# Tuning an antibody against an LprI family protein

The target is a lysozyme inhibitor LprI family protein from Phyllobacteriaceae, or possibly one domain of it: MIVALFDRPDERSKPMRAIAIAIPALFSVMPAFASNWYEGDYQRCADEDTTVDIVMCVGGLHEEWDARLNAAYRTAIEPLEGERRTQFRDVQRAWIAYRDANCGYYRSGEGTIAAIEGNVCMFALTRDRAEELEMLVGQ

The starting binder is an antibody Fv: VH: EVQLQQSGTVLARPGASVKMSCEASGYTLDWYFMHWLKKRPGQGLEWIGTIYPLNDKTSYNQRFKGKAKLTAVTSTSTAYMELSSLTNEDSAVYYCTRSSPWFPLPGAFSYWGQGTTLTVSS VL: DIQMTQTTSSLSASLGDRVTISCRASQDISNWLTWYQQKPDGTVKLLIYYTKYLYSGVPSRFSGSGSGTDYSLTISNLEQEDVANYFCQQGYSLPWTFGGGTKLEIK

Predicted complex (target, then binder):
Amino acid sequence: MIVALFDRPDERSKPMRAIAIAIPALFSVMPAFASNWYEGDYQRCADEDTTVDIVMCVGGLHEEWDARLNAAYRTAIEPLEGERRTQFRDVQRAWIAYRDANCGYYRSGEGTIAAIEGNVCMFALTRDRAEELEMLVGQ
Amino acid sequence: EVQLQQSGTVLARPGASVKMSCEASGYTLDWYFMHWLKKRPGQGLEWIGTIYPLNDKTSYNQRFKGKAKLTAVTSTSTAYMELSSLTNEDSAVYYCTRSSPWFPLPGAFSYWGQGTTLTVSS
Amino acid sequence: DIQMTQTTSSLSASLGDRVTISCRASQDISNWLTWYQQKPDGTVKLLIYYTKYLYSGVPSRFSGSGSGTDYSLTISNLEQEDVANYFCQQGYSLPWTFGGGTKLEIK
Repeated sequence: MIVALFDRPDERSKPMRAIAIAIPALFSVMPAFASNWYEGDYQRCADEDTTVDIVMCVGGLHEEWDARLNAAYRTAIEPLEGERRTQFRDVQRAWIAYRDANCGYYRSGEGTIAAIEGNVCMFALTRDRAEELEMLVGQ
Repeated sequence: EVQLQQSGTVLARPGASVKMSCEASGYTLDWYFMHWLKKRPGQGLEWIGTIYPLNDKTSYNQRFKGKAKLTAVTSTSTAYMELSSLTNEDSAVYYCTRSSPWFPLPGAFSYWGQGTTLTVSS
Repeated sequence: DIQMTQTTSSLSASLGDRVTISCRASQDISNWLTWYQQKPDGTVKLLIYYTKYLYSGVPSRFSGSGSGTDYSLTISNLEQEDVANYFCQQGYSLPWTFGGGTKLEIK
């Protein structure tokens, strides 16, 4: 997860280009419990030609929603003081730890789909949290 | 509105140490990698090292081990680089730059500071 | 360390032109190639990561291509605000290394 910078492809990373499976076809057979992760903005990435391209596209979606999450978090915490401010910051840190652990679990899975699941997890959970905080601050 | 504001120009003598700063605004410093780069005239950029302020883990280019020390203070949203035992070769412009810690972006530097000029002379 | 080479140090072109900037790595970097734009005022922006993927907010007239050791940045329909220094960076292995840059000017 956090140490991916230090485990770059020269030693430990798996080659993404070895994956030849068309991801849109896989979504037609996936269990329903994962379906909301592949909705909405994900559709901008669904037509990419390769699994590597899908992974990279979804990484970009995560970045877009991360910016929204940061903006909403700043707005939410700005008026807070003392114990309330500390508590809210601790909640956000706990949520980040949960997201990173959960999505790391999916990324460490078996098979070529794990890279997609990991990044989609990051995108979807970040989107959901950003929307939650935006609603909290009235956006 | 992400901004990295670096400290001002430094004039130093050989053998001294300098500590320069990079103040982050528009985002939470804790959760992103902060990198430091060196630029000398007529040469390309060199990566010095990276710090993750959340846990203070660092990674250094072997050429800068013992020369550079990276730290961060999350309460003031400021990252620091200290250069020690300065020589003429340390005269350069130094940049701080941020990247996302999640794959595939840790090695893609998304926001840059304006640079700090260091001049080392007798 | 992986050396990144941009053999063209400066380039002049006209508004509306299509311009291609090249970058070569000293070994295969498996598409881990990033492009940056540095404006005359010193501001640096990330343009493209992983050879061809546009970073958020980057105009679609920018595109990237390449594989192995040879990579290119293409700017279609050149605009005045594209006057800048363009440099590449490999993200395949530490230490991260950078090309020397190609300065683009408008005739």

Binder residues are labelled VH or VL and numbered sequentially along each chain. Residues without a chain label belong to the target.

The site is mostly helical. It offers hydrophobic side chains such as Leu5, Phe6, Met56, Ile96 and Met122, alongside the acids Asp53, Glu63 and Asp66 and the basic Arg89 and Arg93.

All structures and binding outcomes here come from computation, and none has been measured. Each step is compared with the reference, the best design up to that point.

## 1. Does VL Tyr53Val compromise recognition of the target?

Yes, predicted recognition suffers. In the reference, VL Tyr53 of CDR-L2 rests against Met56. The valine variant cannot be placed on the target with confidence, so its contacts are unknown, though a short side chain plausibly covers the methionine less well. The tyrosine stays.

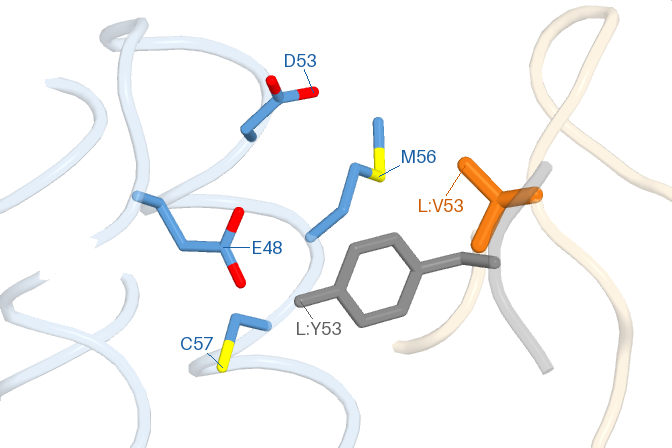
VL Tyr53Val near Asp53 and Met56, with the old side chain in gray, the new one in orange and target residues in blue. Dashes in these pictures mark polar contacts in a single prediction; the text goes by what most predictions agree on, which may be fewer bonds.

## 2. If VH Arg98Asn were the only change, would binding remain the same?

Yes, predicted binding is about the same. VH Arg98, at the base of CDR-H3, only grazes Glu63, so there seems little to lose. The asparagine makes no lasting contact, and a new hydrogen bond from VH Thr74 to Arg89 brings no clear benefit. The reference is unchanged.

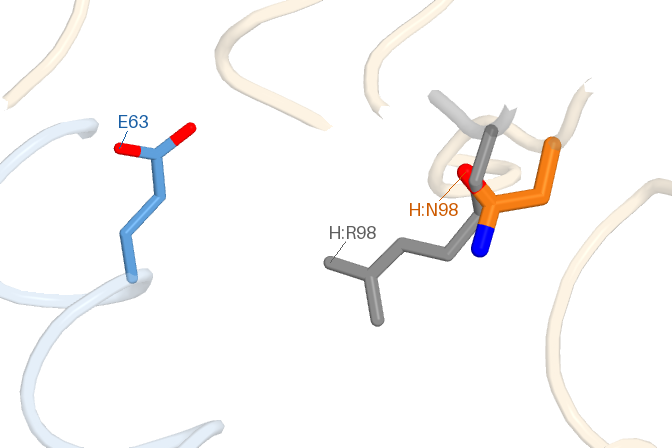
VH Arg98Asn and the target's Glu63.

## 3. Does VH Trp102Phe weaken binding?

Yes, the model says it does. VH Trp102 in CDR-H3 lies across Cys103, Gly104, Arg107 and Met122. Phenylalanine keeps Met122 and picks up His62 but gives up the rest. A single ring is probably too small to span this patch, and the tryptophan is retained.

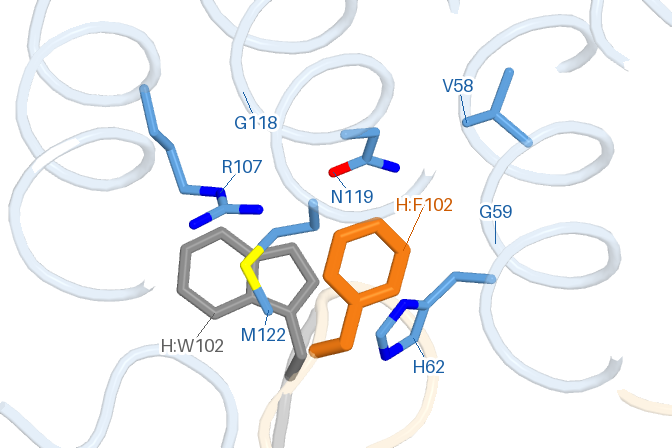
VH Trp102Phe with His62, Arg107 and Met122.

## 4. What happens to binding with VL Tyr50Val?

Predicted binding stays put. VL Tyr50 in CDR-L2 touches Val52 and Met56, while valine reaches only Met56. The pose shifts, bringing VH Leu54 against Arg93 and VH Phe103 against Glu63, which may offset the loss. With no net gain, the mutation is left behind.

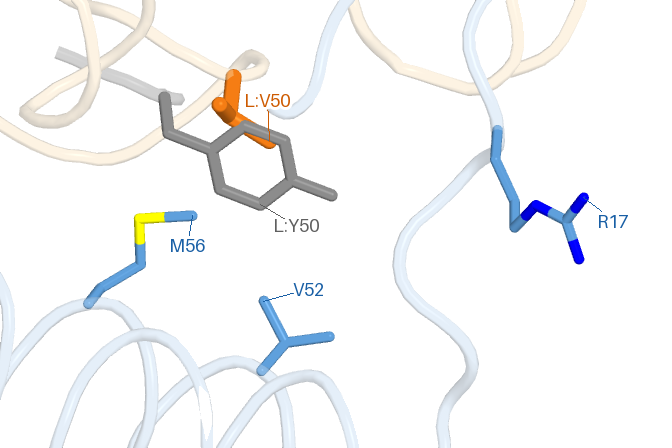
VL Tyr50Val beside Val52 and Met56.

## 5. Would VH Leu54Phe hurt the binder's grip?

No, it is predicted to improve it. VH Leu54 in CDR-H2 hardly reaches Arg93. Phenylalanine settles against both Arg93 and Ile96, and its backbone hydrogen bonds to Arg93. The broad ring likely suits the surface formed by an isoleucine and an arginine's hydrocarbon stem. VL Trp32 and the backbone of VL Gly91 also gain contacts with Arg12. This variant becomes the reference.

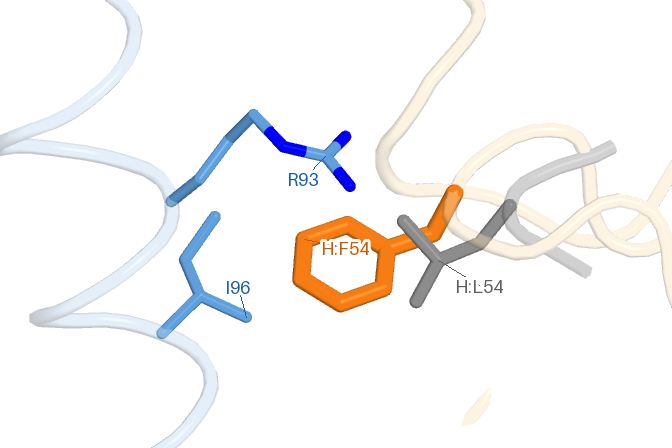
VH Leu54Phe next to Arg93 and Ile96.

## 6. Do VH Leu105His and VL Tyr92Phe together do anything to binding?

Yes, they strengthen predicted binding. Before the change, VH Leu105 in CDR-H3 leans on Glu63, and the backbone of VL Tyr92 in CDR-L3 hydrogen bonds to Arg12. Neither replacement holds a steady contact here.

The pose moves, however. VH Trp102 gains packing on Gly104 and Gly118, and VH Phe103 on Gly59, while contacts with Val55, Met56 and Asp66 are lost from VH Phe103, VH Pro104 and VH Tyr32 respectively. Better seating of the CDR-H3 rings may explain the gain, but neither mutation can be credited alone. Both carry forward.

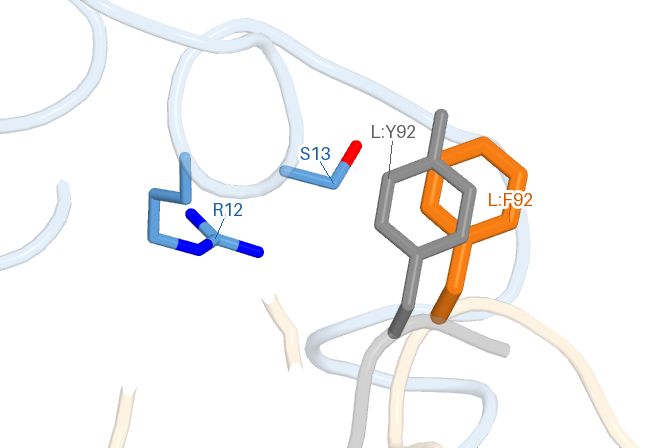
VL Tyr92Phe with Arg12 and Ser13.

## 7. Does VH Phe103Tyr compromise recognition?

Yes, recognition is modelled as poorer. VH Phe103 in CDR-H3 covers Met56, Gly59 and Gly60, where the glycines let a ring approach the helix closely. Tyrosine keeps the glycines but trades Met56 for Glu63.

As the pose shifts, VH Trp102 loses Gly104, Gly118 and its hydrogen bond to Asn119. New contacts, including a bond from that tryptophan to Asp100, apparently fail to compensate. The phenylalanine stays.

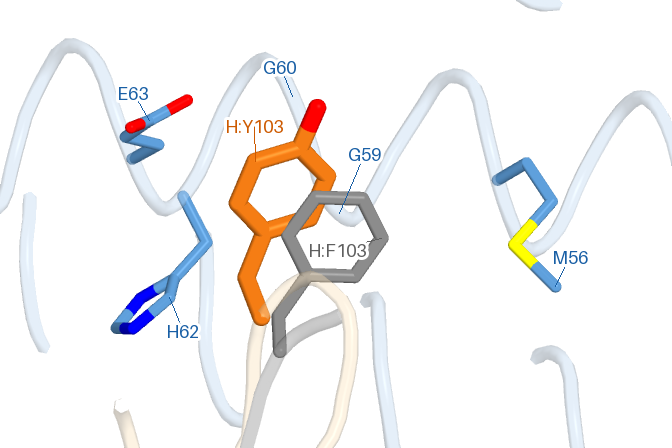
VH Phe103Tyr among Met56, Gly59, Gly60 and Glu63.

## 8. With VH Phe103Tyr and VL Lys52His as the only differences, would binding remain the same?

No, it is expected to decrease. VH Tyr103 touches Gly59 and Glu63, leaving Met56 and Gly60. In CDR-L2, VL Lys52 has a faint contact with Asp53 that histidine does not sustain. The shifted pose adds contacts with Ile2, Arg8 and Asp100, but breaks the hydrogen bonds from VH Thr28 to Asn70 and parts VH Trp31 from Gln92. The result resembles that of the tyrosine alone, and neither mutation is kept.

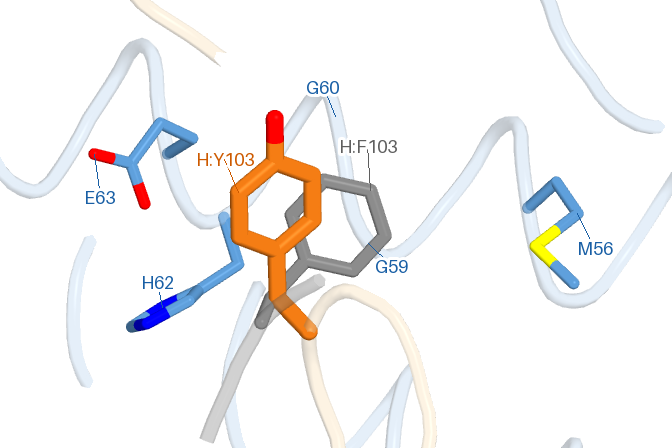
VH Phe103Tyr shown with Met56, Gly59 and Glu63.

## 9. Do VH Phe54Glu and VL Trp96Phe weaken binding?

Yes, and the predicted loss is large. VH Glu54 makes none of the phenylalanine's contacts with Arg93 and Ile96, and forms no salt bridge despite the nearby arginine. In CDR-L3, VL Phe96 touches Ile2 just as the tryptophan does.

The pose changes too, and VH Trp102 again swaps Gly104, Gly118 and Asn119 for Asp100. Putting a charge on a packing surface is the likelier culprit, although this pair cannot separate the two effects. Both mutations are dropped.

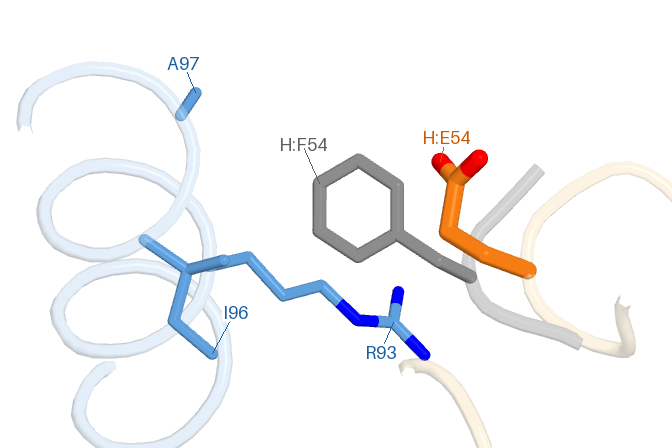
VH Phe54Glu near Arg93, Ile96 and Ala97.

## 10. What happens to binding with VL Lys52His alone?

Predicted binding falls sharply. Locally, only the marginal contact with Asp53 disappears. But the pose shifts, VL Trp32 and VL Trp96 meet Pro9, and VH Trp102 comes away from Gly104, Gly118 and Asn119.

Lysine's positive charge may help orient the binder near Asp53, which a mostly neutral histidine would do less well. The contacts do not fully explain the size of the drop, or why the pair in step 8 fares less badly. The lysine remains.

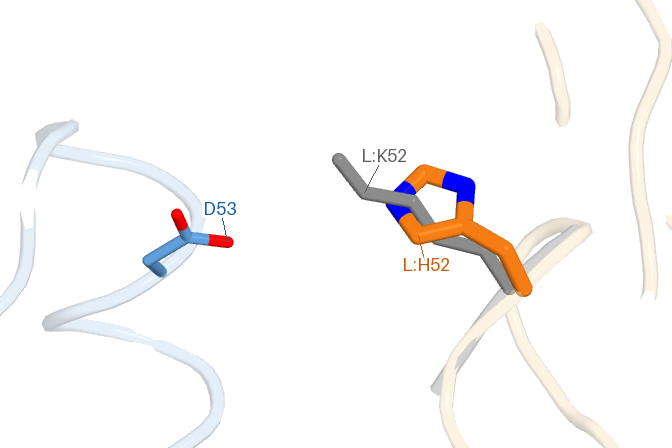
VL Lys52His and the target's Asp53.

## 11. Would VL Tyr55Lys hurt the binder's grip?

No, the computed grip improves. VL Tyr55 in CDR-L2 lies against Glu63 and hydrogen bonds to it. Lysine forms a salt bridge instead, and a full positive charge is probably the better partner for this carboxylate. VH Tyr32 also gains packing on Asp66 and Asn70. This is the new reference.

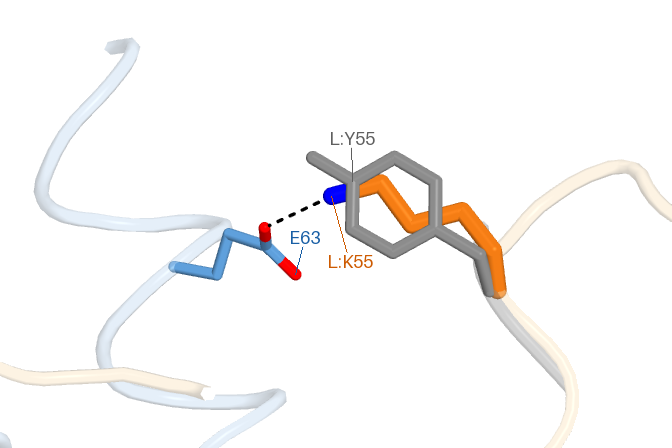
VL Tyr55Lys facing Glu63.

## 12. Does VH Phe103Tyr do anything to binding in this reference?

Yes, it weakens predicted binding. Here VH Phe103 touches Met56, Gly59 and Glu63. Tyrosine sits on Met56, Gly59 and Gly60 and even hydrogen bonds to the Met56 backbone, while VH Tyr32 slips off Asn70.

The contacts give no obvious reason for the decline. Since tyrosine fares worse in differing arrangements, burying its polar hydroxyl may cost more than a hydrogen bond returns. The phenylalanine is kept.

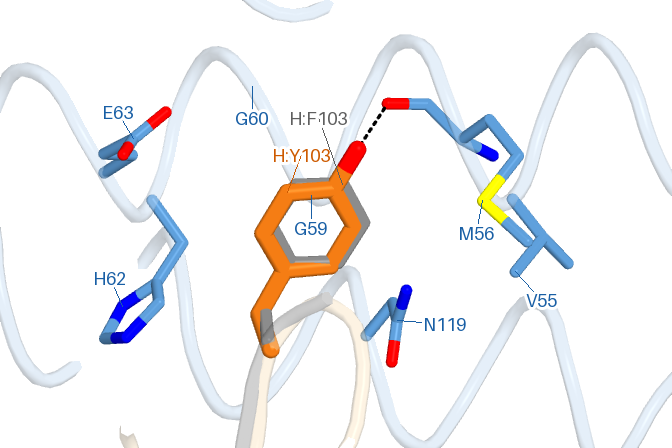
VH Phe103Tyr alongside Met56, Gly59, Gly60 and Glu63.

## 13. Do VH Tyr52Met and VH Trp102Tyr compromise recognition?

Yes, severely, according to the model. In the reference, VH Tyr52 of CDR-H2 sits against Phe6. VH Trp102 covers Cys103, Gly104, Arg107, Gly118 and Met122 and hydrogen bonds to Asn119. The double mutant has no reliable pose, so there are no new contacts to read. Shrinking the tryptophan fits the loss in step 3, but the methionine could contribute too. Neither is adopted.

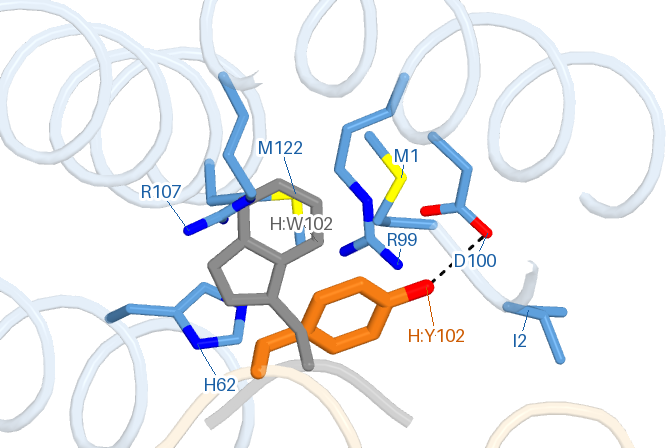
VH Trp102Tyr with His62, Asp100, Arg107 and Met122.

## 14. If VH Ser100Leu were the only change, would binding remain the same?

No, it is predicted to increase. VH Ser100 in CDR-H3 has no lasting contact with the target. Leucine reaches Glu63, probably filling space beside the nonpolar part of that side chain. VH Trp31 gains packing on Arg89, while VH Tyr32 gives up a hydrogen bond to Asn70. The leucine joins the reference.

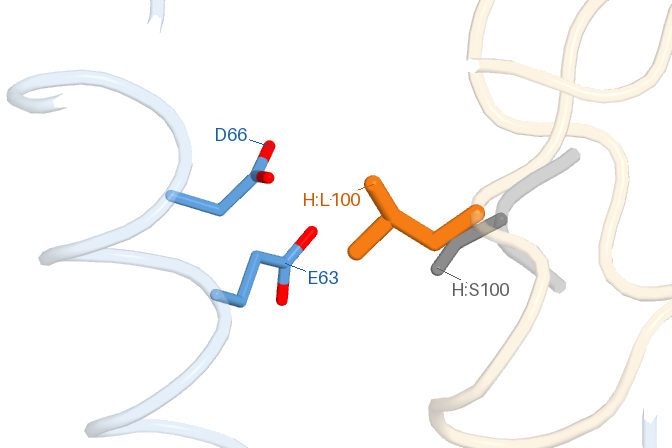
VH Ser100Leu near Glu63 and Asp66.

## 15. Does VL Phe92Ile weaken binding?

No, predicted binding looks unaffected. VL Phe92 in CDR-L3 merely brushes Ser13, and isoleucine makes no steady contact. This position appears to sit at the edge of the interface, where the swap matters little. The reference stays as it is.

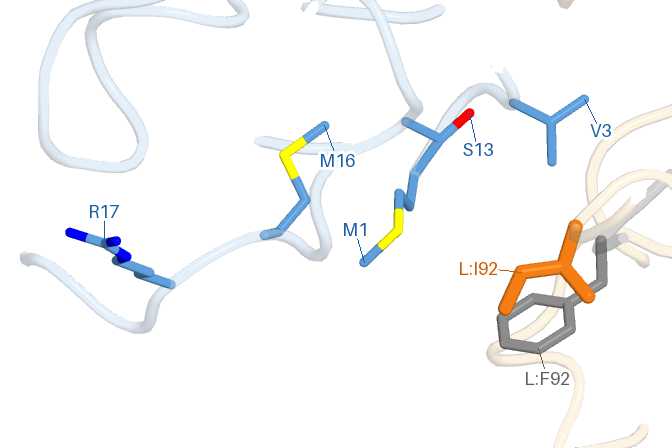
VL Phe92Ile with Met1, Ser13 and Met16.

## 16. What happens to binding when VL Tyr53Val goes into this reference?

Predicted binding drops steeply. VL Tyr53 now lies on Val52, Asp53 and Met56 and hydrogen bonds to Asp53. Valine, shorter and without a hydroxyl, retains only Met56. VL Trp32 also reaches Met56, but VH Trp31 loses Arg89, VH Tyr32 loses Asn70, and VH Ser59 loses its bond to the Leu5 backbone. The tyrosine seems to help steady the wider interface, and it stays.

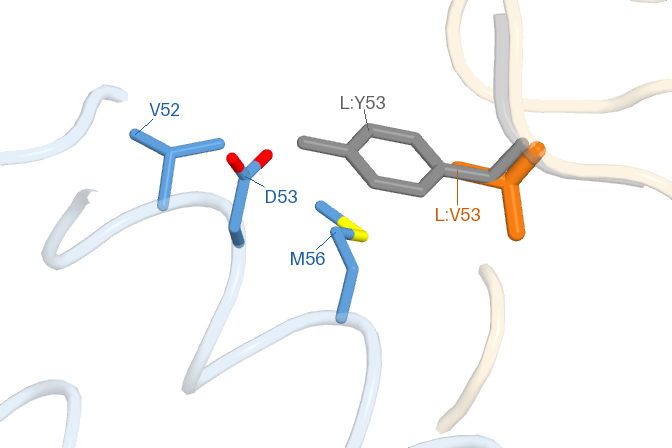
VL Tyr53Val beside Val52, Asp53 and Met56.

## What this target wants

The best design is the reference from step 14: VH: EVQLQQSGTVLARPGASVKMSCEASGYTLDWYFMHWLKKRPGQGLEWIGTIYPFNDKTSYNQRFKGKAKLTAVTSTSTAYMELSSLTNEDSAVYYCTRSLPWFPHPGAFSYWGQGTTLTVSS VL: DIQMTQTTSSLSASLGDRVTISCRASQDISNWLTWYQQKPDGTVKLLIYYTKYLKSGVPSRFSGSGSGTDYSLTISNLEQEDVANYFCQQGFSLPWTFGGGTKLEIK

It carries VH Leu54Phe, VH Ser100Leu, VH Leu105His, VL Tyr55Lys and VL Tyr92Phe. Its predicted binding is far better than the starting design's, and its interface is modelled with confidence.

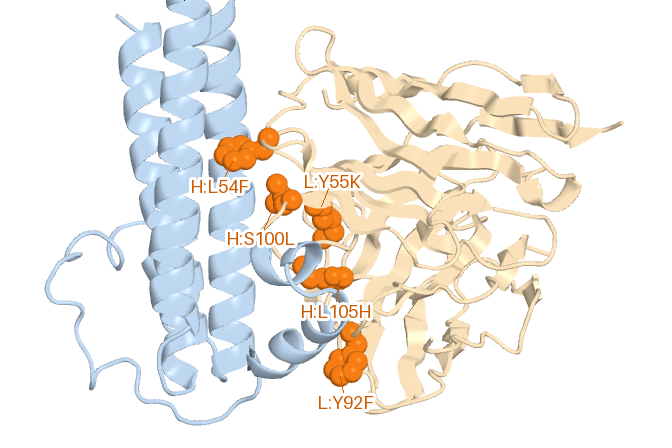
The final complex, with the target in pale blue, the binder in pale orange and side chains that differ from the start as orange spheres.

The predictions favor aromatic side chains matched to each patch: tryptophan at VH 102 for the surface around Gly104, Gly118 and Met122, phenylalanine at VH 103 over Met56 and its neighboring glycines, phenylalanine at VH 54 against Arg93 and Ile96, and tyrosine at VL 53 across Val52, Asp53 and Met56. Around the acids, they favor lysine at VL 52 near Asp53, and lysine at VL 55 with leucine at VH 100 for Glu63.

Other modelled contacts are not tested individually. VH Trp31 spans Tyr73 to Ile96, VH Asp30 pairs with Arg89, and VH Phe33, VH Tyr52 and VL Trp96 help enclose Leu5 and Phe6.

The substitutions tried at VH 98, VL 50 and VL 92 are tolerated. The predictions argue against smaller rings at VH 102, a hydroxyl at VH 103, valine at VL 53, histidine at VL 52 and, less certainly, an acid at VH 54.